Tuning a nanobody against a Kutzneria acetyltransferase

The target is an acetyltransferase from Kutzneria, possibly a single domain of it, and the binder is a 122-residue nanobody. The structures here are models, so every effect on binding is a prediction rather than a measurement.

Target sequence: MNNPMIVRTAQPAELAAVGELRVAAYNSDHFLDPFPAYADTLRALGSHGVVLVAVEGTQLLGTITLERWHSGSDLAVGPEEAEIRALAVSPSAQGRGVGRALVRAVVELGVEWGVRRGVRRLVLHSQPTMVTAHRLYEEVGFVRVPKRDYRSETFELLAYALEL

Starting nanobody: QVQLVETGGGLVQAGGSLRLSCAASGNTSSIFVMGWYRQAPGKQRELVAAILKDGMTKYADSVQGRFTISRDNAKNAVYLQMNSLTPEDTAVYFCNAEIRDKEEGPTKYHYWGQGTQVTVSS

Predicted starting complex, target first:
């Protein structure tokens, strides 16, 4: 039996497994070793938007989230922006184009929100060390927006945007 | 405007523990980072620990492994658990909030608490 990879909206019953996939993916790169509280954020993410999953049959390969603007958004500044969060690919599924498929799917969802909700721009923050993710975003047309970076003596986050 | 109020300082013997608390009030929605700095007599204020809204943390090398920062976003509070204290940890500890401008990038503003004294006796 040949199960093609597809990207779709996560079912409610899948959300716990999606949260654990995010933690596993971030942990495989050691991003969580000093940050156990961030694991809880990753598990719960998705309440303000749509969670997409990449699957083969019942096997979960990866996830990405598109969030509506809300007063607690990290980067988005109003209803014309939507924010991409938590791109994660299972460690066992790396190198198979899963991340690329997820990024393309979330952009397609963003275009749909442009038509239905007036969203004009997709935005995201990314850590400087997440170079593979940077390449994926750039491939679909995201560009750096340096004036929206967060830079301080404590943390640095790079801003990317895609005009729709 | 943001107000920060620290509690939990005091006198403790070397090897002991203290837990500092800081509560934020006012226009807290723009707070992106909360943290702790300290200033010993005759020294410059230095970062102790910081925590992002999403839980990511940073520690000074001198406290790594002994101190733990945590954050309760619902209460707009940040905590510092300080274990294995030594006299070199003696200082006034200040709560700090970094304010984010989502359109213009790097924060230009910090808000500071009044500080709480921690004294570690040998």
């Amino acid at each position: 039996m040949n199960n093609p990879m597809i990207v779709r909206t996560a079912q409610p019953a899948e959300l716990a497994a999606v949260g654990e996939l995010r933690v596993a993916a971030y942990n495989s790169d050691h991003f969580l070793d000093p940050f156990p509280a961030y694991a809880d954020t990753l598990r719960a993410l998705g309440s303000h938007g749509v969670v997409l999953v990449a699957v083969e049959g019942t096997q979960l390969l990866g996830t990405i989230t598109l969030e509506r603007w809300h007063s607690g958004s990290d980067l988005a500044v109003g209803p014309e922006e939507a924010e991409i969060r938590a791109l994660a690919v299972s460690p066992s599924a790396q190198g198979r184009g899963v991340g690329r498929a997820l990024v393309r799917a979330v952009v397609e969802l963003g275009v749909e929100w442009g038509v239905r909700r007036g969203v004009r721009r997709l935005v995201l923050h990314s850590q400087p060390t997440m170079v593979t993710a940077h390449r994926l975003y750039e491939e679909v047309g995201f560009v750096r927006v340096p004036k929206r970076d967060y830079r301080s003596e404590t943390f640095e986050l790079l801003a990317y945007a895609l005009e729709l | 405007q943001v107000q920060l109020v620290e509690t939990g300082g005091g006198l403790v013997q070397a090897g002991g523990s203290l837990r500092l608390s800081c509560a934020a009030s006012g226009n807290t929605s723009s707070i992106f980072v909360m943290g702790w700095y300290r200033q010993a007599p005759g020294k410059q204020r230095e970062l102790v620990a910081a925590i992002l809204k999403d839980g990511m943390t940073k520690y000074a090398d001198s406290v790594q492994g002994r101190f733990t920062i945590s954050r309760d976003n619902a209460k707009n509070a940040v905590y510092l658990q300080m274990n294995s204290l030594t006299p070199e940890d003696t200082a006034v500890y200040f709560c700090n909030a970094e304010i984010r401008d989502k359109e213009e990038g790097p924060t230009k503003y910090h808000y500071w608490g009044q500080g709480t004294q921690v004294t570690v006796s040998s």

Numbering runs sequentially along each chain, not by an antibody scheme. The nanobody sits mainly on target loops. Its Phe32 and Val33 (CDR1), Leu47 (framework), and Ala50, Leu52 and Lys58 (CDR2) together cover target Tyr150, Thr154, Phe155 and Leu157. In CDR3, Glu98 hydrogen-bonds to target Tyr150, Ser152 and Thr154, Arg100 reaches target His125, and Lys102 lies along the target loop from Ser73 to Val77. Each round mutates the best design so far and is compared with it.

Round 1. A50G+D54Y+E104D is flagged for a large predicted loss of affinity. The variant has no reliable modeled placement, so only its former contacts offer clues. Glycine removes the methyl group that binder Ala50 sets against target Thr154 and Phe155, and tyrosine adds bulk where binder Asp54 meets target Tyr38 and Thr41. Either could matter, while binder Glu104 only grazes the target.

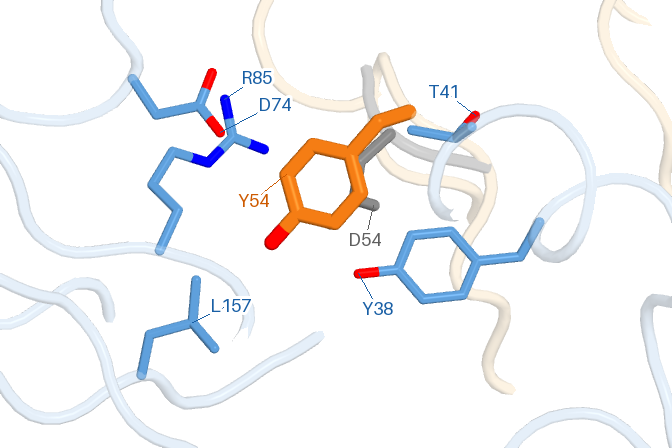
D54Y near target Tyr38, Thr41 and Asp74, with the old side chain gray, the new one orange and target residues blue. The close-ups each come from a single predicted structure, whose polar contacts are dashed; a bond that most other predictions lack is treated as absent in the text.

Round 2. Calculations indicate that F32S+K58D+K102P strongly disfavors complex formation. No dependable arrangement emerges. Serine gives up the ring that binder Phe32 rests on target Tyr150 and Leu157. Aspartate and proline cannot copy the hydrogen bonds that binder Lys58 and Lys102 donate to the target backbone, so all three mutations are plausible causes.

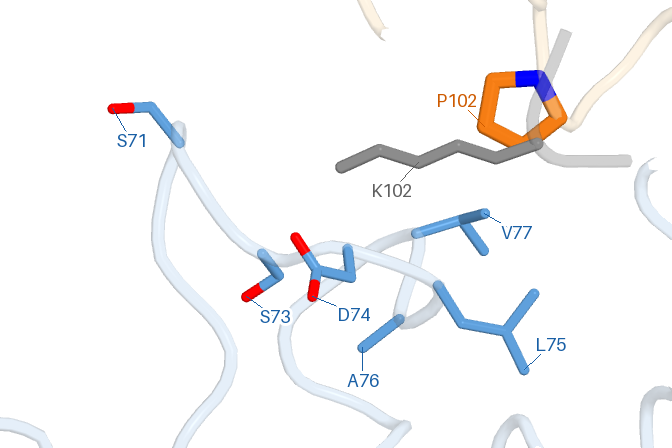
K102P, overlaid on the earlier pose, beside target Ser73 to Val77.

Round 3. After A50N+I51K+K102Y, the binder is expected to show much lower affinity. Its position on the target becomes uncertain. Asparagine brings a larger, polar group to binder position 50, beside target Phe155, and lysine puts a charge at the normally inward-facing position 51. Tyrosine also lacks the flexible amine with which binder Lys102 reaches the backbone of target Ser73 and Ala76.

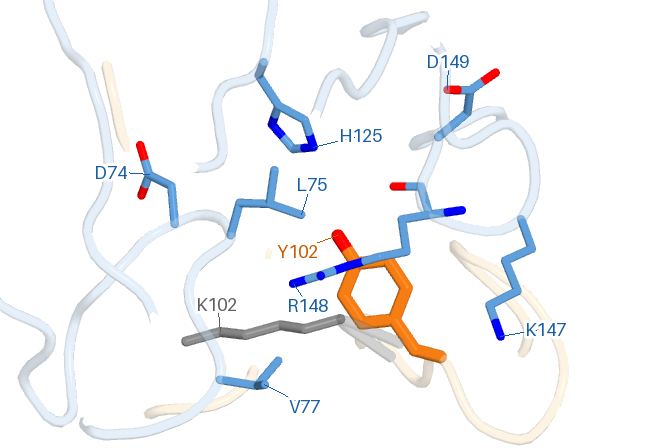
K102Y, overlaid on the earlier pose, near target Asp74, Leu75 and Val77.

Round 4. Under F32L+G105Y, the interface is predicted to become far weaker. The model cannot settle on a complex. Leucine keeps binder position 32 hydrophobic but loses the flat ring against target Tyr150. Binder Gly105 shares a backbone hydrogen bond with target Lys147, and that geometry may depend on glycine's flexibility.

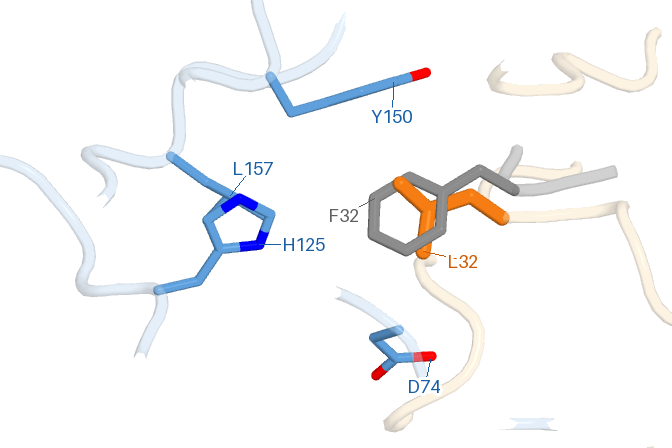
F32L among target Asp74, Tyr150 and Leu157.

Round 5. Introduced into the best design so far, L52M+K58R produces essentially no change in predicted binding. Binder Met52 keeps target Phe155 and adds Leu157, while binder Arg58 reproduces lysine's hydrogen bonds to the backbone of target Glu153 and Thr154. Both substitutions preserve the side chain's character, which probably explains the tolerance. The starting design stays in place.

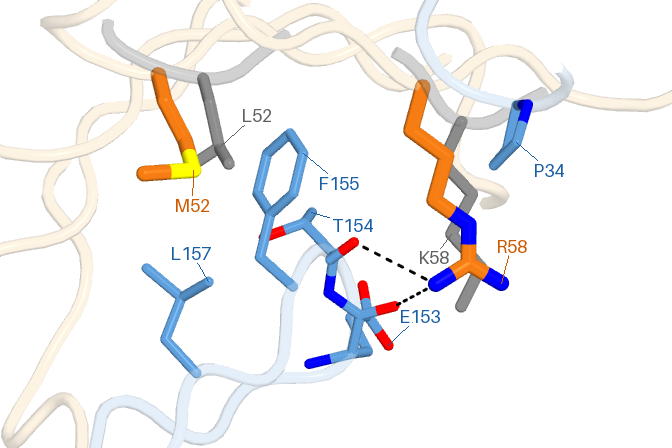
K58R and L52M beside target Glu153, Thr154, Phe155 and Leu157.

Round 6. K53W+M56Q draws a flag for a predicted affinity loss. Binder Trp53 trades a hydrogen bond to the backbone of target Gly72 for contacts with target Leu45, Asp74 and Arg85. Binder Gln56 hydrogen-bonds to target Gln127 but leaves Phe155, and binder Thr57, Lys58 and Glu103 also lose packing. The new contacts apparently do not repay those lost, and the pair is dropped.

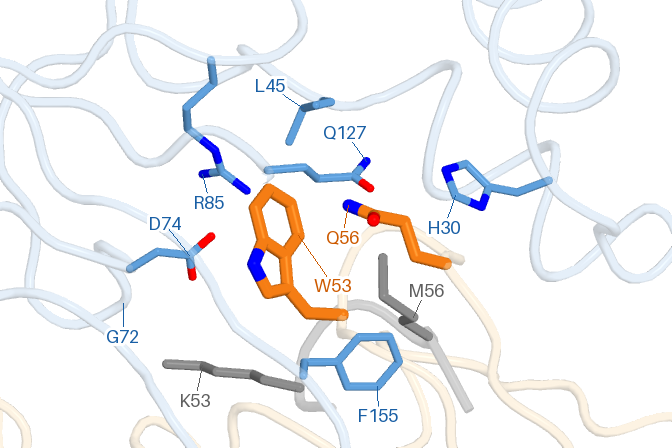
M56Q and K53W with target Gly72, Asp74, Arg85, Gln127 and Phe155.

Round 7. By calculation, G55A+K58L+E98F strongly disfavors the complex. No trustworthy binding mode is found. Leucine and phenylalanine cannot make the side-chain hydrogen bonds that binder Lys58 and Glu98 form along target Tyr150 to Thr154. Stripping these polar anchors is a likely cause, though alanine could also strain the turn at binder Gly55.

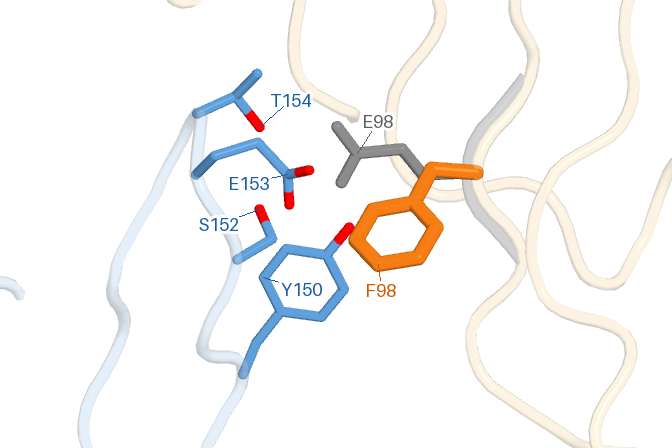
E98F, overlaid on the earlier pose, near target Tyr150, Ser152 and Thr154.

Round 8. After L52I+G55N+E104R, the binder is predicted to lose affinity. Binder Ile52 still meets target Phe155, Asn55 gains a hydrogen bond to target Thr41, and Arg104 finds no lasting partner. Elsewhere, the binder gains a bond to the backbone of target Asp74 but loses packing on target Phe35 and Arg151. These mixed changes do not clearly explain the decline, and the set is dropped.

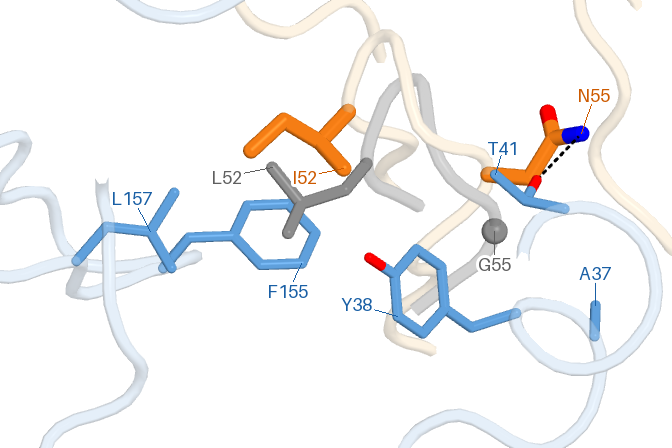
G55N and L52I near target Tyr38, Thr41 and Phe155.

Round 9. Under M56I+E103Y+P106T, the modeled interface becomes stronger. Binder Ile56 keeps target Gln127 and exchanges Phe155 for Tyr26, Tyr103 retains target Val77, and Thr106 lets go of target Arg151. Binder Lys53 now forms a salt bridge with target Asp74, and the backbone of binder Asp54 bonds to target Arg22, although other contacts vanish, including the bond to target Lys147. The gain may reflect a reseating of the loops rather than any one side chain. All three mutations are carried forward.

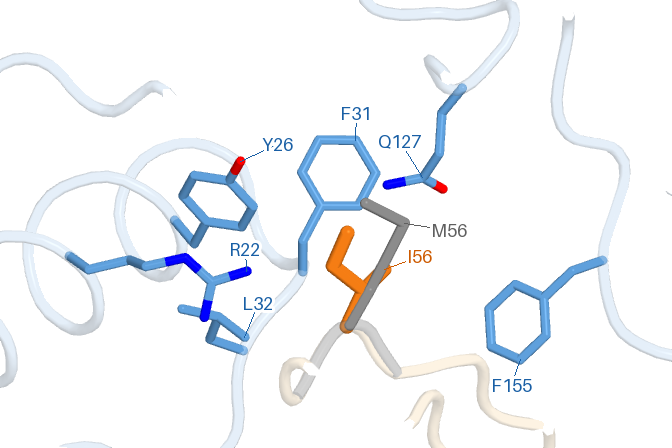
M56I, with the old binder overlaid on the new pose, near target Tyr26, Gln127 and Phe155.

Round 10. Added to the best design so far, I51S+L52W+T57S produces a large loss in predicted binding. The variant cannot be placed with confidence. Binder Leu52 fits against target Phe155 and Leu157, where tryptophan may be too bulky. Binder Ile51 and Thr57 touch the target only lightly, but shrinking them could loosen CDR2 itself.

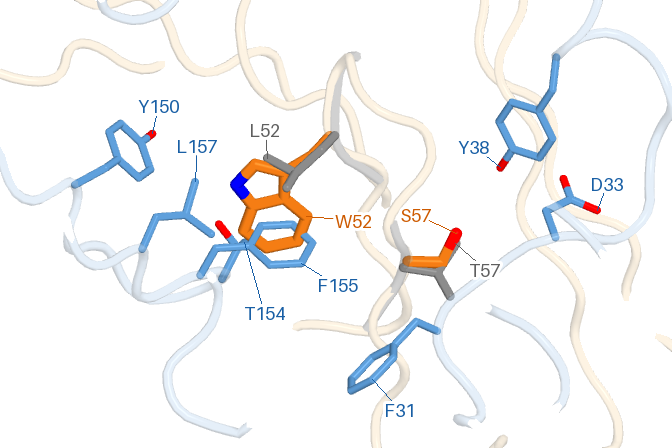
L52W and T57S, overlaid on the earlier pose, near target Phe31, Phe155 and Leu157.

Round 11. S30G+K53R+R100W is flagged for a predicted affinity gain. Binder Trp100 gives up arginine's hydrogen bonds to target His125 and Arg148 and packs against His125 and Tyr150, whose rings plausibly suit an aromatic partner. Binder Arg53 keeps the salt bridge to target Asp74 and adds a bond to the backbone of Gly72. Binder position 30 has no persistent contact before or after. The credit cannot be divided, and all three are kept.

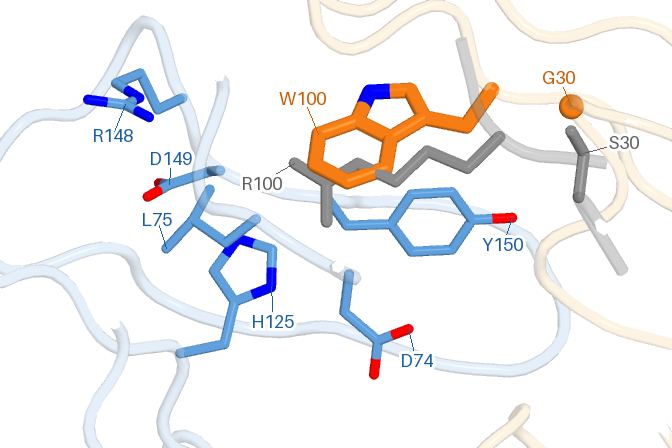
R100W and S30G with target Asp74, His125, Arg148 and Tyr150.

Round 12. The calculations show K58F+W100R+K108L strongly disfavoring complex formation. No convincing complex appears. Phenylalanine and leucine lack the amines of binder Lys58 and Lys108, which hydrogen-bond to the backbone of target Thr154 and Arg151, respectively. Arginine at binder position 100 was compatible with earlier models, so the reversion alone seems an unlikely explanation.

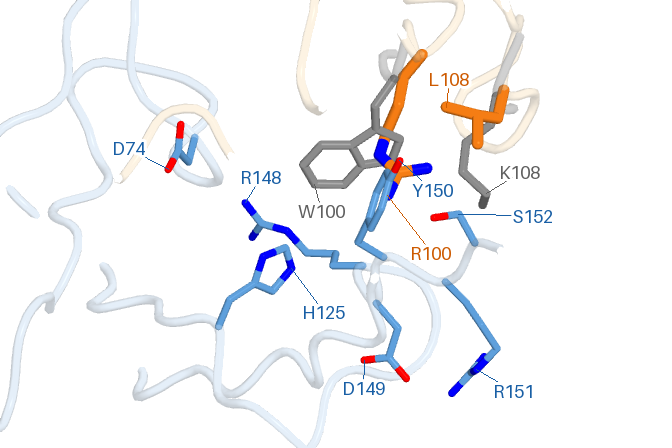
W100R and K108L, overlaid on the earlier pose, near target His125, Tyr150 and Arg151.

Round 13. After F32Y+V33I+Y103N, the binder is expected to suffer a steep drop in affinity. Its placement is again unresolved. The CDR1 mutations add just a hydroxyl and a carbon, but the fit against target Tyr150, Phe155 and Leu157 may leave no spare room. Asparagine also removes the ring that binder Tyr103 lays on target Val77.

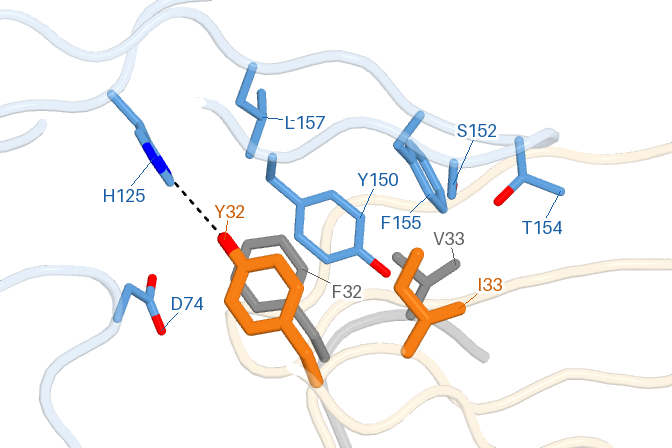
F32Y and V33I beside target Tyr150, Phe155 and Leu157.

Round 14. Under A50V+I51V+K102R, the interface is predicted to weaken sharply. Although the mutations are conservative, the model finds no secure fit. Valine at binder position 50 may crowd target Thr154 and Phe155, and the one at 51 slightly reduces internal bulk. Arginine keeps the charge of binder Lys102, but its broad tip may not suit the backbone of target Ser73 and Ala76.

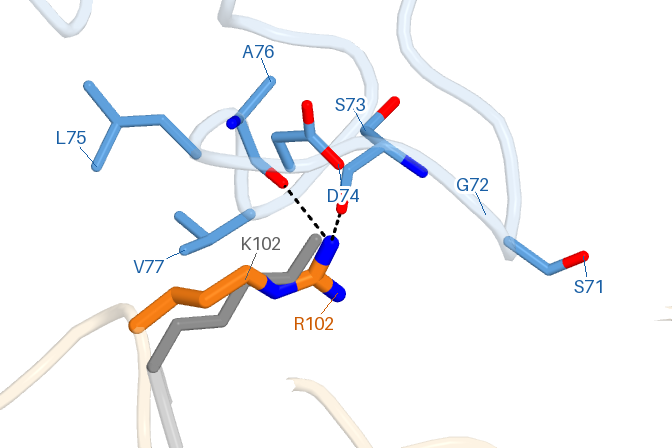
K102R along the target loop from Ser71 to Val77.

Round 15. Introduced into the best design so far, R53K+T57I+Y59S leaves predicted binding about level. Binder Lys53 matches arginine's contacts with target Gly72 and Asp74, suggesting that either positive residue serves. Binder Ile57 still packs against target Phe31 but loses a backbone bond to it, and binder Ser59 loses touch with that residue. This edge of the interface appears forgiving, but the mutations are not adopted.

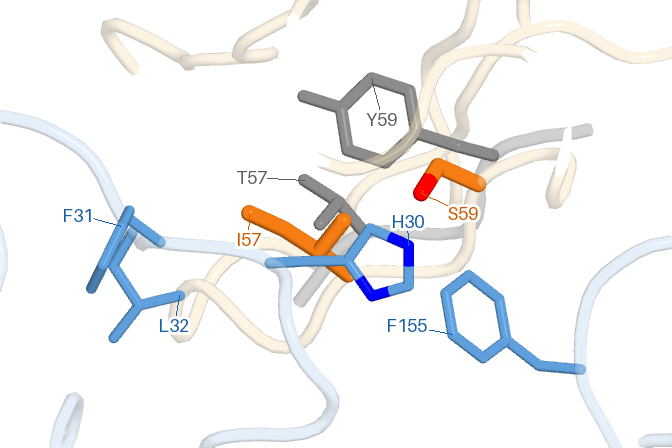
T57I and Y59S near target His30, Phe31 and Leu32.

Round 16. E104Y+K108P is flagged for a predicted rise in affinity. Binder Pro108 gives up lysine's contacts with target Arg151, including the backbone bond, and packs against target Tyr150 and Ser152. Binder Tyr104, like the glutamate before it, has no stable partner. Nearby, binder Tyr103 gains a bond to the backbone of target Val77, and binder Thr106 settles on target Lys147 and Asp149. Proline may help shape CDR3, though its effect is not isolated. Both mutations are carried forward.

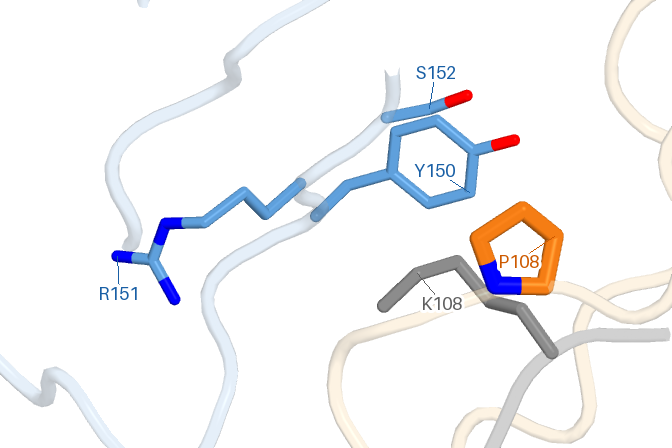
K108P beside target Tyr150, Arg151 and Ser152.

Round 17. Calculations indicate that R53F+D54Y+K102L strongly disfavors the complex. No credible docked arrangement remains. The mutations remove the charges behind two salt bridges, binder Arg53 with target Asp74 and binder Asp54 with target Arg22. Leucine also cannot supply the hydrogen bonds of binder Lys102, so lost polar pairing is a reasonable explanation.

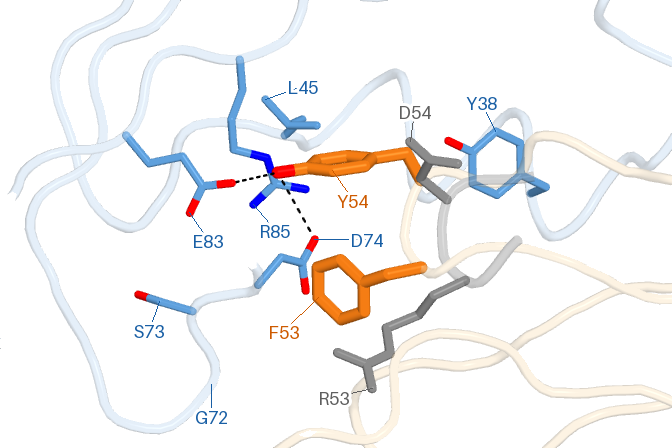
D54Y and R53F near target Tyr38, Gly72, Asp74 and Arg85.

The best design overall comes from round 16 and carries S30G+K53R+M56I+R100W+E103Y+E104Y+P106T+K108P. Its interface is modeled with confidence, and its predicted binding is far better than that of the start.

Final nanobody: QVQLVETGGGLVQAGGSLRLSCAASGNTSGIFVMGWYRQAPGKQRELVAAILRDGITKYADSVQGRFTISRDNAKNAVYLQMNSLTPEDTAVYFCNAEIWDKYYGTTPYHYWGQGTQVTVSS

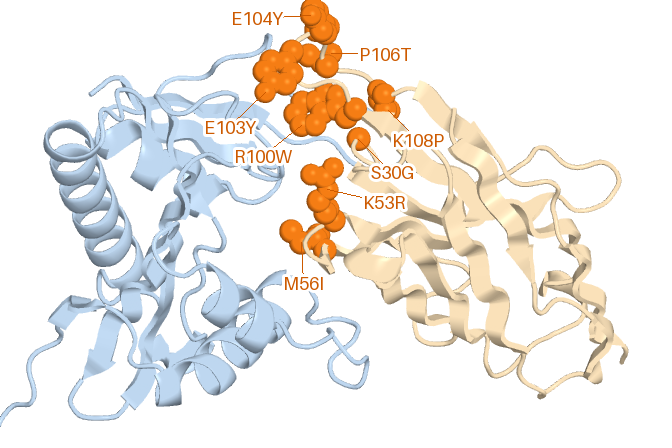
The whole final complex, with the target pale blue, the binder pale orange and side chains that differ from the start as orange spheres.

The predictions favor a snug hydrophobic center over target Tyr150, Thr154, Phe155 and Leu157, made of binder Phe32, Val33, Leu47, a small Ala50, and leucine or methionine at 52. Around it they favor polar anchors on the binder: Glu98 for target Tyr150, Ser152 and Thr154, lysine or arginine at 58 for the backbone of target Glu153 and Thr154, and Lys102 for the backbone of target Ser73 and Ala76. A positive residue at binder position 53 pairs with target Asp74, and binder Asp54 with target Arg22.

The predicted gains come in combinations that put binder Ile56 on target Tyr26, Trp100 on target His125 and Tyr150, Tyr103 on target Val77, and Thr106 and Pro108 along target Lys147 to Ser152. The models argue against resizing the central side chains or replacing the charged anchors with hydrophobic ones. Every variant altering binder position 32, 50, 51 or 102 fares much worse in prediction, though always alongside other mutations, so these are positions to treat cautiously rather than proven requirements.